Client: The target is a PRC-barrel domain-containing protein from Thermoplasma: MMDFYSRLIEKPVMSSSGEIIGHVKNFSIDEKWNIVTMIASPASKKYENLPTDDDGNFLIPMANVNVGKDAIVVMNIESIKRSVKQDQGIDPQWFHQ

The starting nanobody, numbered sequentially along its chain, is: QVQLVESGGGLVQAGASLRLSCAASGSTDAINNSIMGWYRQAPGKQRELVAAILYVFGVTNYADSVKGRFTISRDRAKNMVYLQMNSLKPEDTAVYYCNFRNINNPGGEDSWGQGTQVTVSS

Here is the predicted structure of the unmutated complex.
């Protein structure tokens, strides 16, 4: 399903070995612009262990992404997993107080 | 590593437009992997975010007070970031600063330009 609002950001996202992981769909940026997450539609089942949103899109921290001259590359892809810090430190309720 | 130089400020009447420019120089890899933006600081107030752009991808966001009036953009060939400021109001009077943040090193220090004064008279 094409995302009409993110059609301008449709570039392929590659592994460091040159395999296509997915395509850029959108970004999630926290309120302080400190954490940026790339949301990528999957292009391969090989990477199904990556964190995903409810729609099945990959959630890739931009800290792991290198935007080179000719390619968007995910570095250290094996390190991308559900973080103990993310699981422990994120409670939606405390943002409301 | 990245140096920022702002230009385009000045004194204008309410309702006028101005375009601020920010020239970035330094590592191409650093600039391509950045969030760049504009902050402003009025006398007696804290510096506040005005607009930001995820440089390569062009994703933008704006402070509520400027939505619909200001537009951030960039020219990747020239390593420039712009702030088009339309329908200026006296409350937009401030020193405007260009900001650079490396997205691959979120704990690192931002780079700042020297600032450019924008004054909007009634």
């Amino acid at each position: 399903m094409m995302d009409f609002y993110s059609r301008l950001i449709e570039k392929p996202v590659m592994s460091s070995s040159g395999e296509i992981i997915g395509h850029v769909k959108n970004f999630s940026i926290d309120e302080k612009w400190n954490i940026v997450t790339m949301i990528a539609s999957p292009a391969s089942k090989k990477y199904e262990n990556l964190p995903t949103d409810d729609d099945g899109n990959f959630l890739i921290p931009m800290a792991n992404v290198n935007v080179g001259k000719d390619a968007i590359v995910v570095m250290n892809i094996e390190s991308i997993k559900r973080s103990v810090k993310q699981d422990q430190g994120i409670d939606p309720q405390w943002f409301h107080q | 590593q990245v140096q920022l130089v702002e230009s385009g400020g000045g004194l204008v009447q309410a309702g006028a437009s101005l375009r601020l420019s920010c020239a970035a120089s330094g590592s191409t890899d650093a600039i391509n992997n950045s969030i760049m933006g504009w902050y402003r600081q009025a006398p007696g107030k804290q510096r506040e975010l005005v607009a930001a752009i995820l440089y390569v991808f062009g994703v933008t966001n704006y402070a509520d007070s400027v939505k619909g009036r200001f537009t951030i953009s960039r020219d990747r060939a020239k390593n420039m970031v712009y702030l088009q400021m339309n329908s200026l109001k006296p409350e937009d009077t401030a020193v405007y600063y260009c900001n650079f943040r490396n997205i691959n090193n979120p704990g690192g220090e931002d780079s700042w330009g020297q600032g450019t004064q924008v004054t909007v008279s009634s």

Consultant: All structures and binding outcomes here are computed predictions, and none has been measured.

Client: After L54F/N104R, how well does the nanobody bind?

Consultant: Probably less well than before. In the starting design, CDR2's Leu54 rests against target Phe27, and CDR3's Asn104 hydrogen-bonds to the backbone of target Met62 and Val65. Both replacements are bulkier, but the variant has no reliable placement to show whether either fits. The start remains the incumbent, our best design so far.

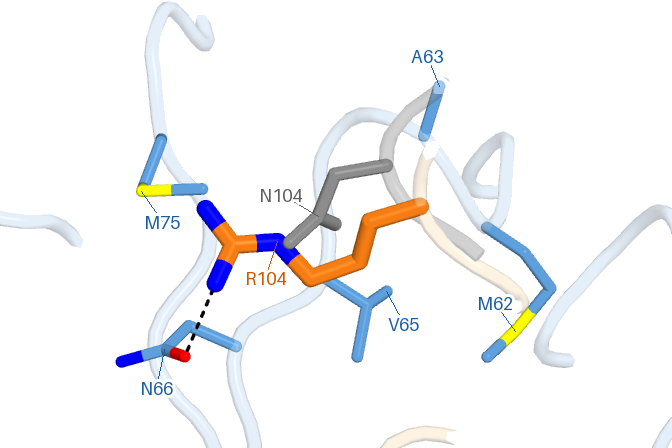
N104R near target Met62, Val65 and Asn66, with the old side chain gray, the new one orange and target residues blue. Here and below, any dashes link polar atoms that lie close in one sampled model; some don't hold up in repeat predictions, and the text doesn't count them.

Client: Is I35T/T60V a gain or a loss?

Consultant: Seemingly a loss. Binder Ile35, in CDR1, lies against target Trp33, which CDR2's Thr60 only grazes. Threonine offers that ring less hydrophobic surface than isoleucine, though the variant's position is too uncertain to confirm this cause.

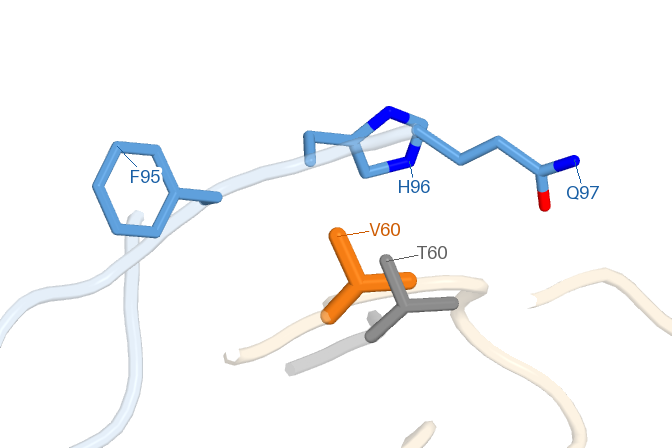
T60V near target Phe95, His96 and Gln97.

Client: Would F57D/V59H be preferred over the incumbent?

Consultant: No, the incumbent is predicted to bind far better. In CDR2, Phe57 sits among target Val24, Phe27, Val67 and Ile72, and Val59 also meets Phe27. The variant finds no dependable pose. A charge and a polar ring plausibly suit this greasy patch poorly, since burying them means shedding water.

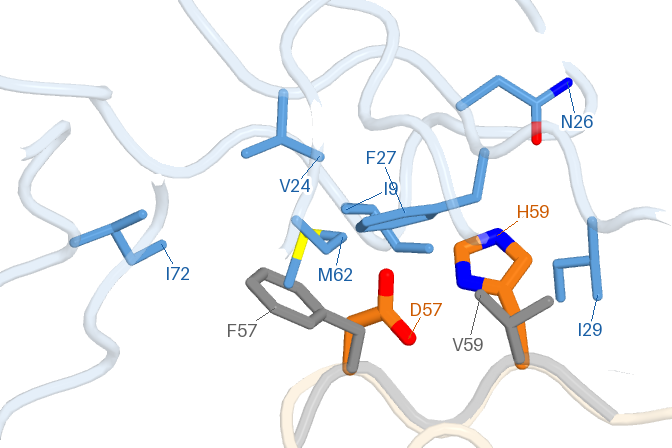
F57D/V59H overlaid on the earlier pose, near target Val24, Phe27 and Ile72.

Client: Does T28S/M36V/L54F/V59I bind more tightly or more loosely?

Consultant: Far more loosely, by prediction. Binder Thr28 and Met36 have no steady target contact, while positions 54 and 59 both grow beside target Phe27. With no trustworthy pose, crowding there can't be distinguished from an indirect effect of the other mutations.

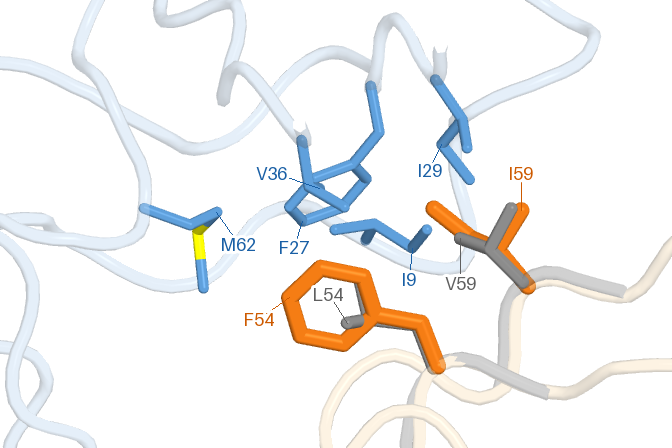
V59I/L54F overlaid on the earlier pose, near target Phe27, Ile29 and Met62.

Client: What is the impact of L54F/N61D?

Consultant: Predicted binding strength falls sharply. Besides enlarging position 54, this puts a negative charge where CDR2's Asn61 lies against target Trp33. That may be costly, but the mutations aren't separated and the complex is poorly defined.

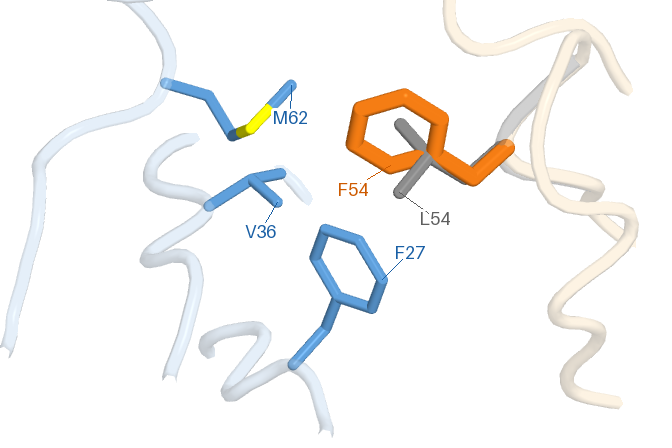
L54F overlaid on the earlier pose, near target Phe27, Val36 and Met62.

Client: How well does it bind after N32F/F57L?

Consultant: Probably much less well, and with no settled pose. CDR1's Asn32, which only brushes target Val67, gains a bulky ring, while position 57 loses its own. Leucine is hydrophobic too, but may fill the patch around target Phe27 less completely.

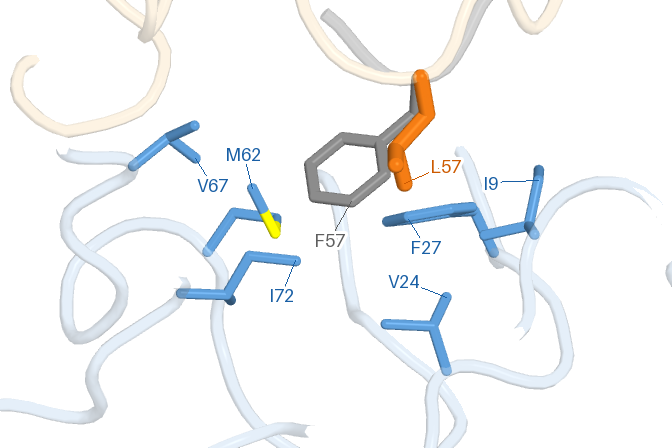
F57L overlaid on the earlier pose, near target Val24, Phe27, Val67 and Ile72.

Client: Is I35T/L54F/V59I/N104R a gain or a loss?

Consultant: Seemingly a gain, and all these mutations enter the new incumbent. The pose shifts. Binder Phe54 keeps target Phe27 and adds target Ile35, while binder Ile59 spans target Phe27 and Phe95. Binder Arg104 gives up the bond to target Met62, keeps the one to Val65's backbone, lies along Ala63 and Val65, and hydrogen-bonds to Asn66. Binder Thr35 leaves target Trp33 and just grazes target Ile35, and binder Pro106 now meets target Asn34.

Each mutation appeared earlier in a losing variant, so the benefit probably depends on the combination and its altered pose.

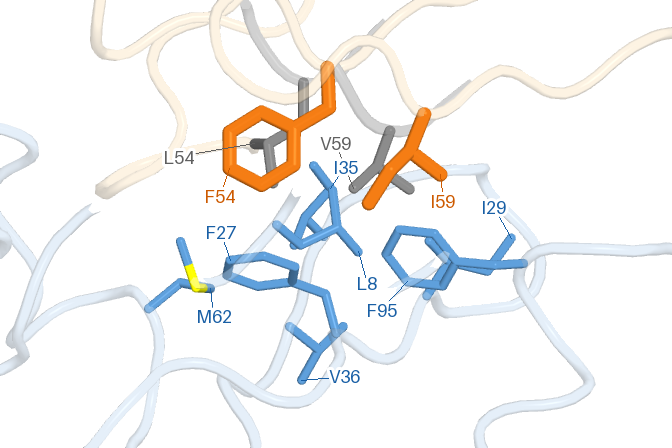
V59I/L54F near target Phe27, Ile35 and Phe95.

Client: Would N33D/V56E/I59S/N61W be preferred over the incumbent?

Consultant: No, the incumbent is expected to bind far better. Binder Asn33 hydrogen-bonds to target Asn66 and the backbone of Val67, and binder Val56 touches Val67 too. Both become acidic beside that hydrophobic residue. Serine at 59 offers little to target Phe27 and Phe95, and tryptophan at 61 may crowd target Trp33. Any could contribute, as no reliable pose emerges.

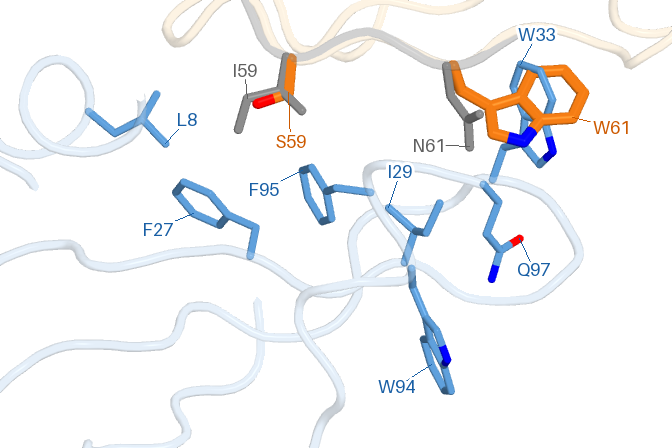
I59S/N61W overlaid on the earlier pose, near target Phe27, Trp33 and Phe95.

Client: Does V56Y/T60V bind more tightly or more loosely?

Consultant: More tightly, by prediction, so both mutations are carried forward. Binder Tyr56 keeps valine's contact with target Val67 and also reaches target Lys11, whose long side chain can lie against a ring. Binder Val60 only skims target Trp94 and Phe95, where threonine skimmed Phe95. Tyrosine is the likelier contributor, though the trial doesn't isolate it.

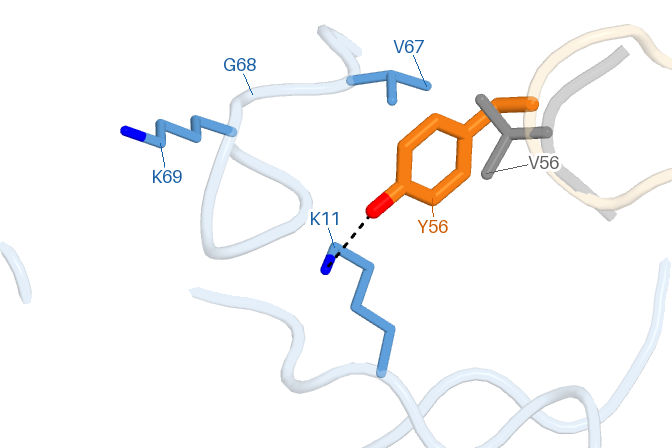
V56Y near target Lys11 and Val67.

Client: What is the impact of T35I/Y56V/V60T/R104N?

Consultant: Predicted binding strength drops steeply, and the pose becomes uncertain. These reversions remove the tyrosine reaching target Lys11 and the arginine bonding to target Asn66. Of the accepted mutations, only L54F/V59I remains, and that pair appears insufficient alone.

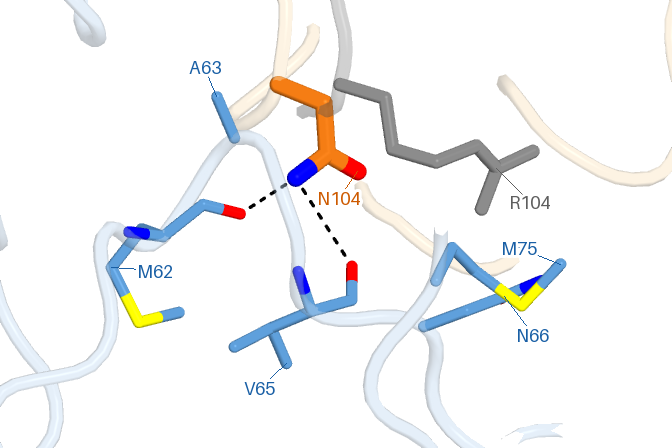
R104N near target Ala63, Val65 and Asn66.

Client: After N33G/V60S, how well does it bind?

Consultant: Probably far less well. Glycine removes the side chain with which binder Asn33 meets target Val67, where it also bonds to the backbone, and may loosen CDR1. Serine replaces binder Val60, which has only glancing contacts. I suspect the glycine more, but there is no firm pose to check.

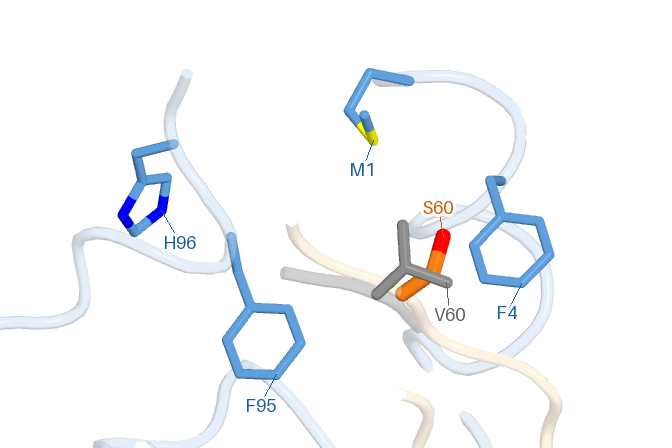
V60S near target Phe95 and His96.

Client: Is F54L/R104K a gain or a loss?

Consultant: Seemingly a large loss. Binder Leu54 holds target Phe27 but no longer reaches target Ile35. Binder Lys104 still touches target Val65 and bonds to Asn66, yet loses Ala63 and the bond to Val65's backbone. Binder Ala52 also parts from target Trp33. Preserving hydrophobicity and charge appears insufficient; the ring's size or arginine's branched hydrogen-bonding tip may matter.

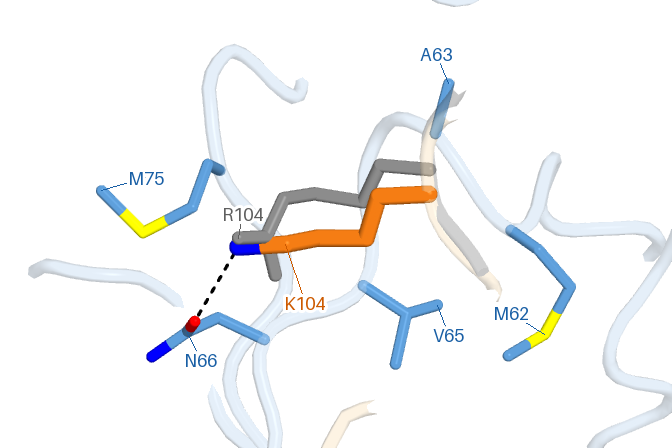
R104K near target Ala63, Val65 and Asn66.

Client: Would I31L/I103V be preferred over the incumbent?

Consultant: Yes, it is predicted to bind better and becomes the incumbent. CDR1's position 31 has no steady target contact with either residue, and CDR3's Val103 rests on target Met62 just as isoleucine does. The contacts don't explain this gain.

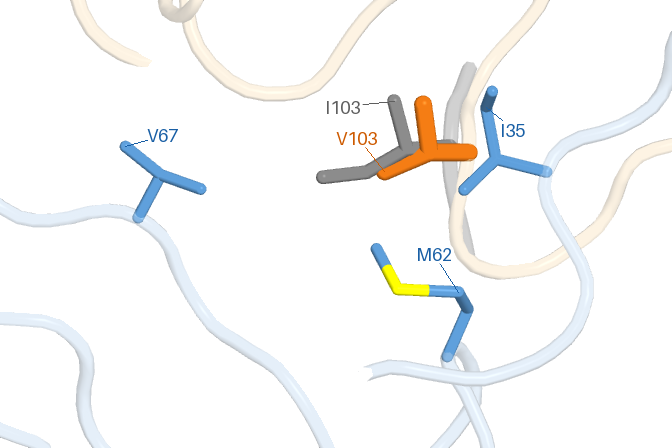
I103V near target Ile35, Met62 and Val67.

Client: Does Y56V/R104N bind more tightly or more loosely?

Consultant: Much more loosely, the prediction says. In the incumbent, binder Tyr56 both touches and hydrogen-bonds to target Lys11; valine retains only target Val67. Binder Asn104 keeps target Ala63 and the bond to Val65's backbone, but loses the Asn66 bond and the snug contact with Val65. Binder Asn33 gains a bond to target Asn66, and binder Val103 meets target Ile35, apparently without making up for the shorter side chains.

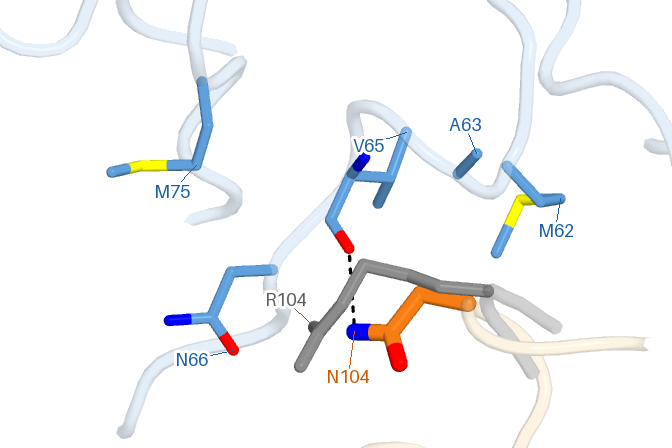
R104N near target Ala63, Val65 and Asn66.

Client: What is the impact of Y56F/F57L?

Consultant: Expected binding strength decreases greatly. Lacking the hydroxyl, binder Phe56 loses target Lys11 and lies against Val67 and Ile72. Binder Leu57 keeps target Lys11 and Phe27 but loses Val24 and Ile72. Both variants with Leu57 fare badly, suggesting that the ring fills this patch better, though neither tests it alone.

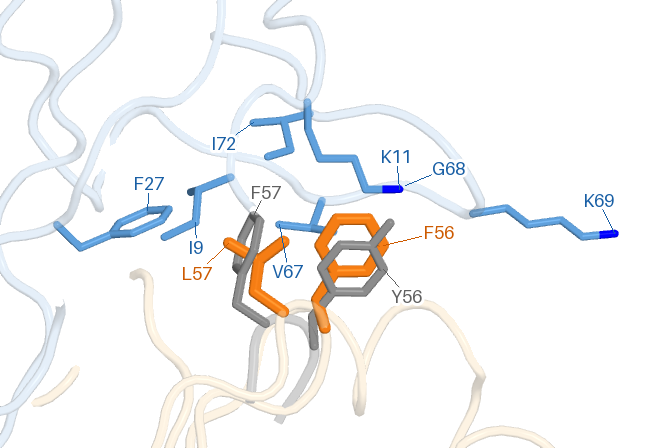
F57L/Y56F near target Lys11, Phe27, Val67 and Ile72.

Client: How well does it bind after F54V/I59F/R104M/P106H?

Consultant: Probably far less well. Valine shrinks binder Phe54, which by now touches target Phe27, Ile35 and Met62, while phenylalanine adds bulk beside target Phe27 and Phe95. Methionine can't reproduce binder Arg104's side-chain hydrogen bonding, and histidine replaces the rigid proline against target Asn34. The variant can't be placed reliably, so the cause stays open.

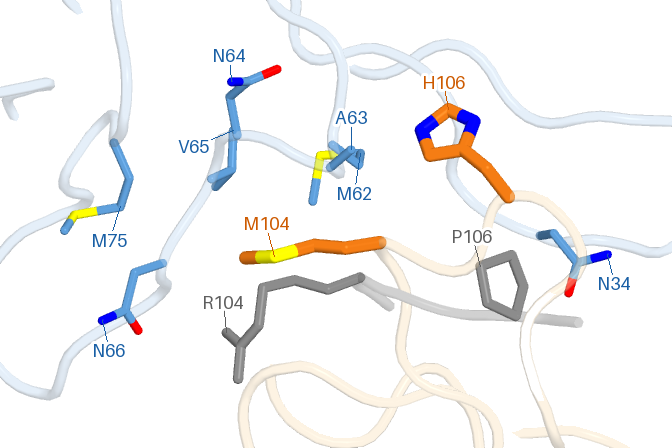
R104M/P106H near target Asn34, Val65 and Asn66.

Client: Is N32D/Y56V/V103I/R104N a gain or a loss?

Consultant: Seemingly a loss. The pose shifts, and binder positions 56 and 104 again lose their bonds to target Lys11 and Asn66. Binder Asp32 grazes target Val67 as asparagine does, and binder Ile103 stays on target Met62. The setback is milder than with Y56V/R104N alone, which these contacts don't explain.

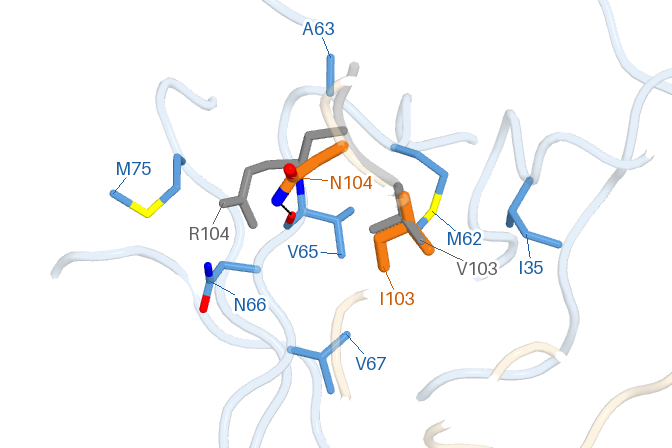
R104N/V103I near target Met62, Val65 and Asn66.

Client: Would T35I/V60T/V103I/R104N be preferred over the incumbent?

Consultant: No, the incumbent is predicted to bind far better. In a shifted pose, binder Ile35 gains fuller contact with target Asn34 and Ile35, but binder Pro106 loses Asn34, and binder Asn104 lacks arginine's bond to target Asn66. Binder position 103 still meets target Met62, and position 60 has no steady contact before or after. Keeping Tyr56 apparently can't offset these reversions.

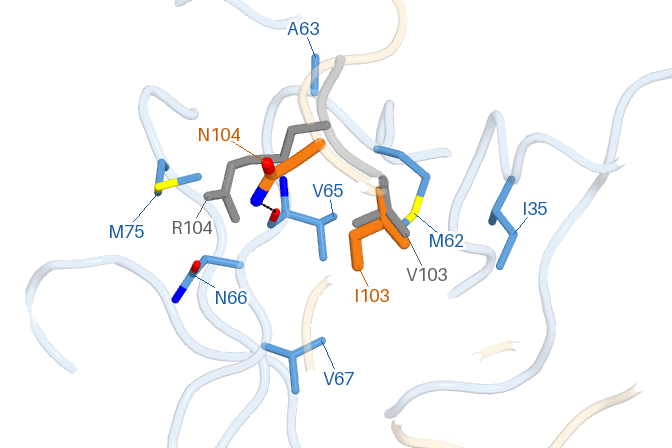
R104N/V103I near target Ile35, Met62, Val65 and Asn66.

Client: Which design is best overall?

Consultant: The one carrying I31L/I35T/L54F/V56Y/V59I/T60V/I103V/N104R. It is predicted to bind far better than the start, with a confidently modelled interface: QVQLVESGGGLVQAGASLRLSCAASGSTDALNNSTMGWYRQAPGKQRELVAAIFYYFGIVNYADSVKGRFTISRDRAKNMVYLQMNSLKPEDTAVYYCNFRNVRNPGGEDSWGQGTQVTVSS

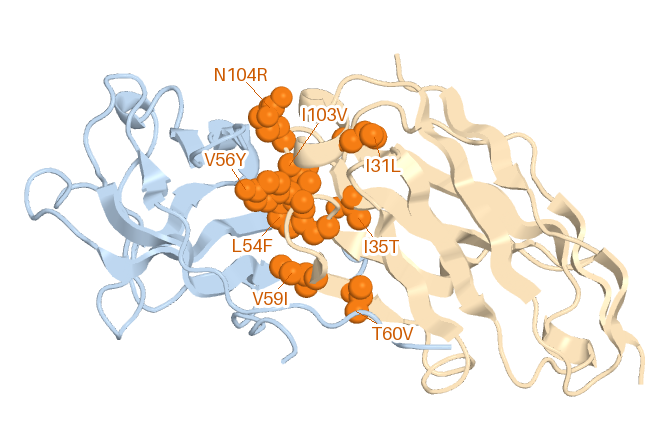
The whole final complex, with the target pale blue, the binder pale orange and side chains that differ from the start as orange spheres.

Client: What does this target want from a binder?

Consultant: The predictions favor a hydrophobic CDR2 around target Phe27: phenylalanine at 54 reaching Ile35 and Met62, phenylalanine at 57 reaching Val24 and Ile72, and isoleucine at 59 reaching Phe95. Nearby, they favor long hydrogen-bonding side chains: tyrosine at 56 for target Lys11, and arginine at 104 for target Asn66 and the Val65 backbone.

In support, binder Asn33 bonds to target Val67's backbone, and binder Leu49, Ala52 and Asn61 meet target Trp33. Binder Arg101 and Pro106 engage target Asn34, and binder Val103 rests on target Met62.

They disfavor variants that put charged or polar residues into the hydrophobic patch, shrink its rings, or replace Asn33, Tyr56 or Arg104 in the improved binder. Every trial changes several residues, so these preferences are best read as a set that works together.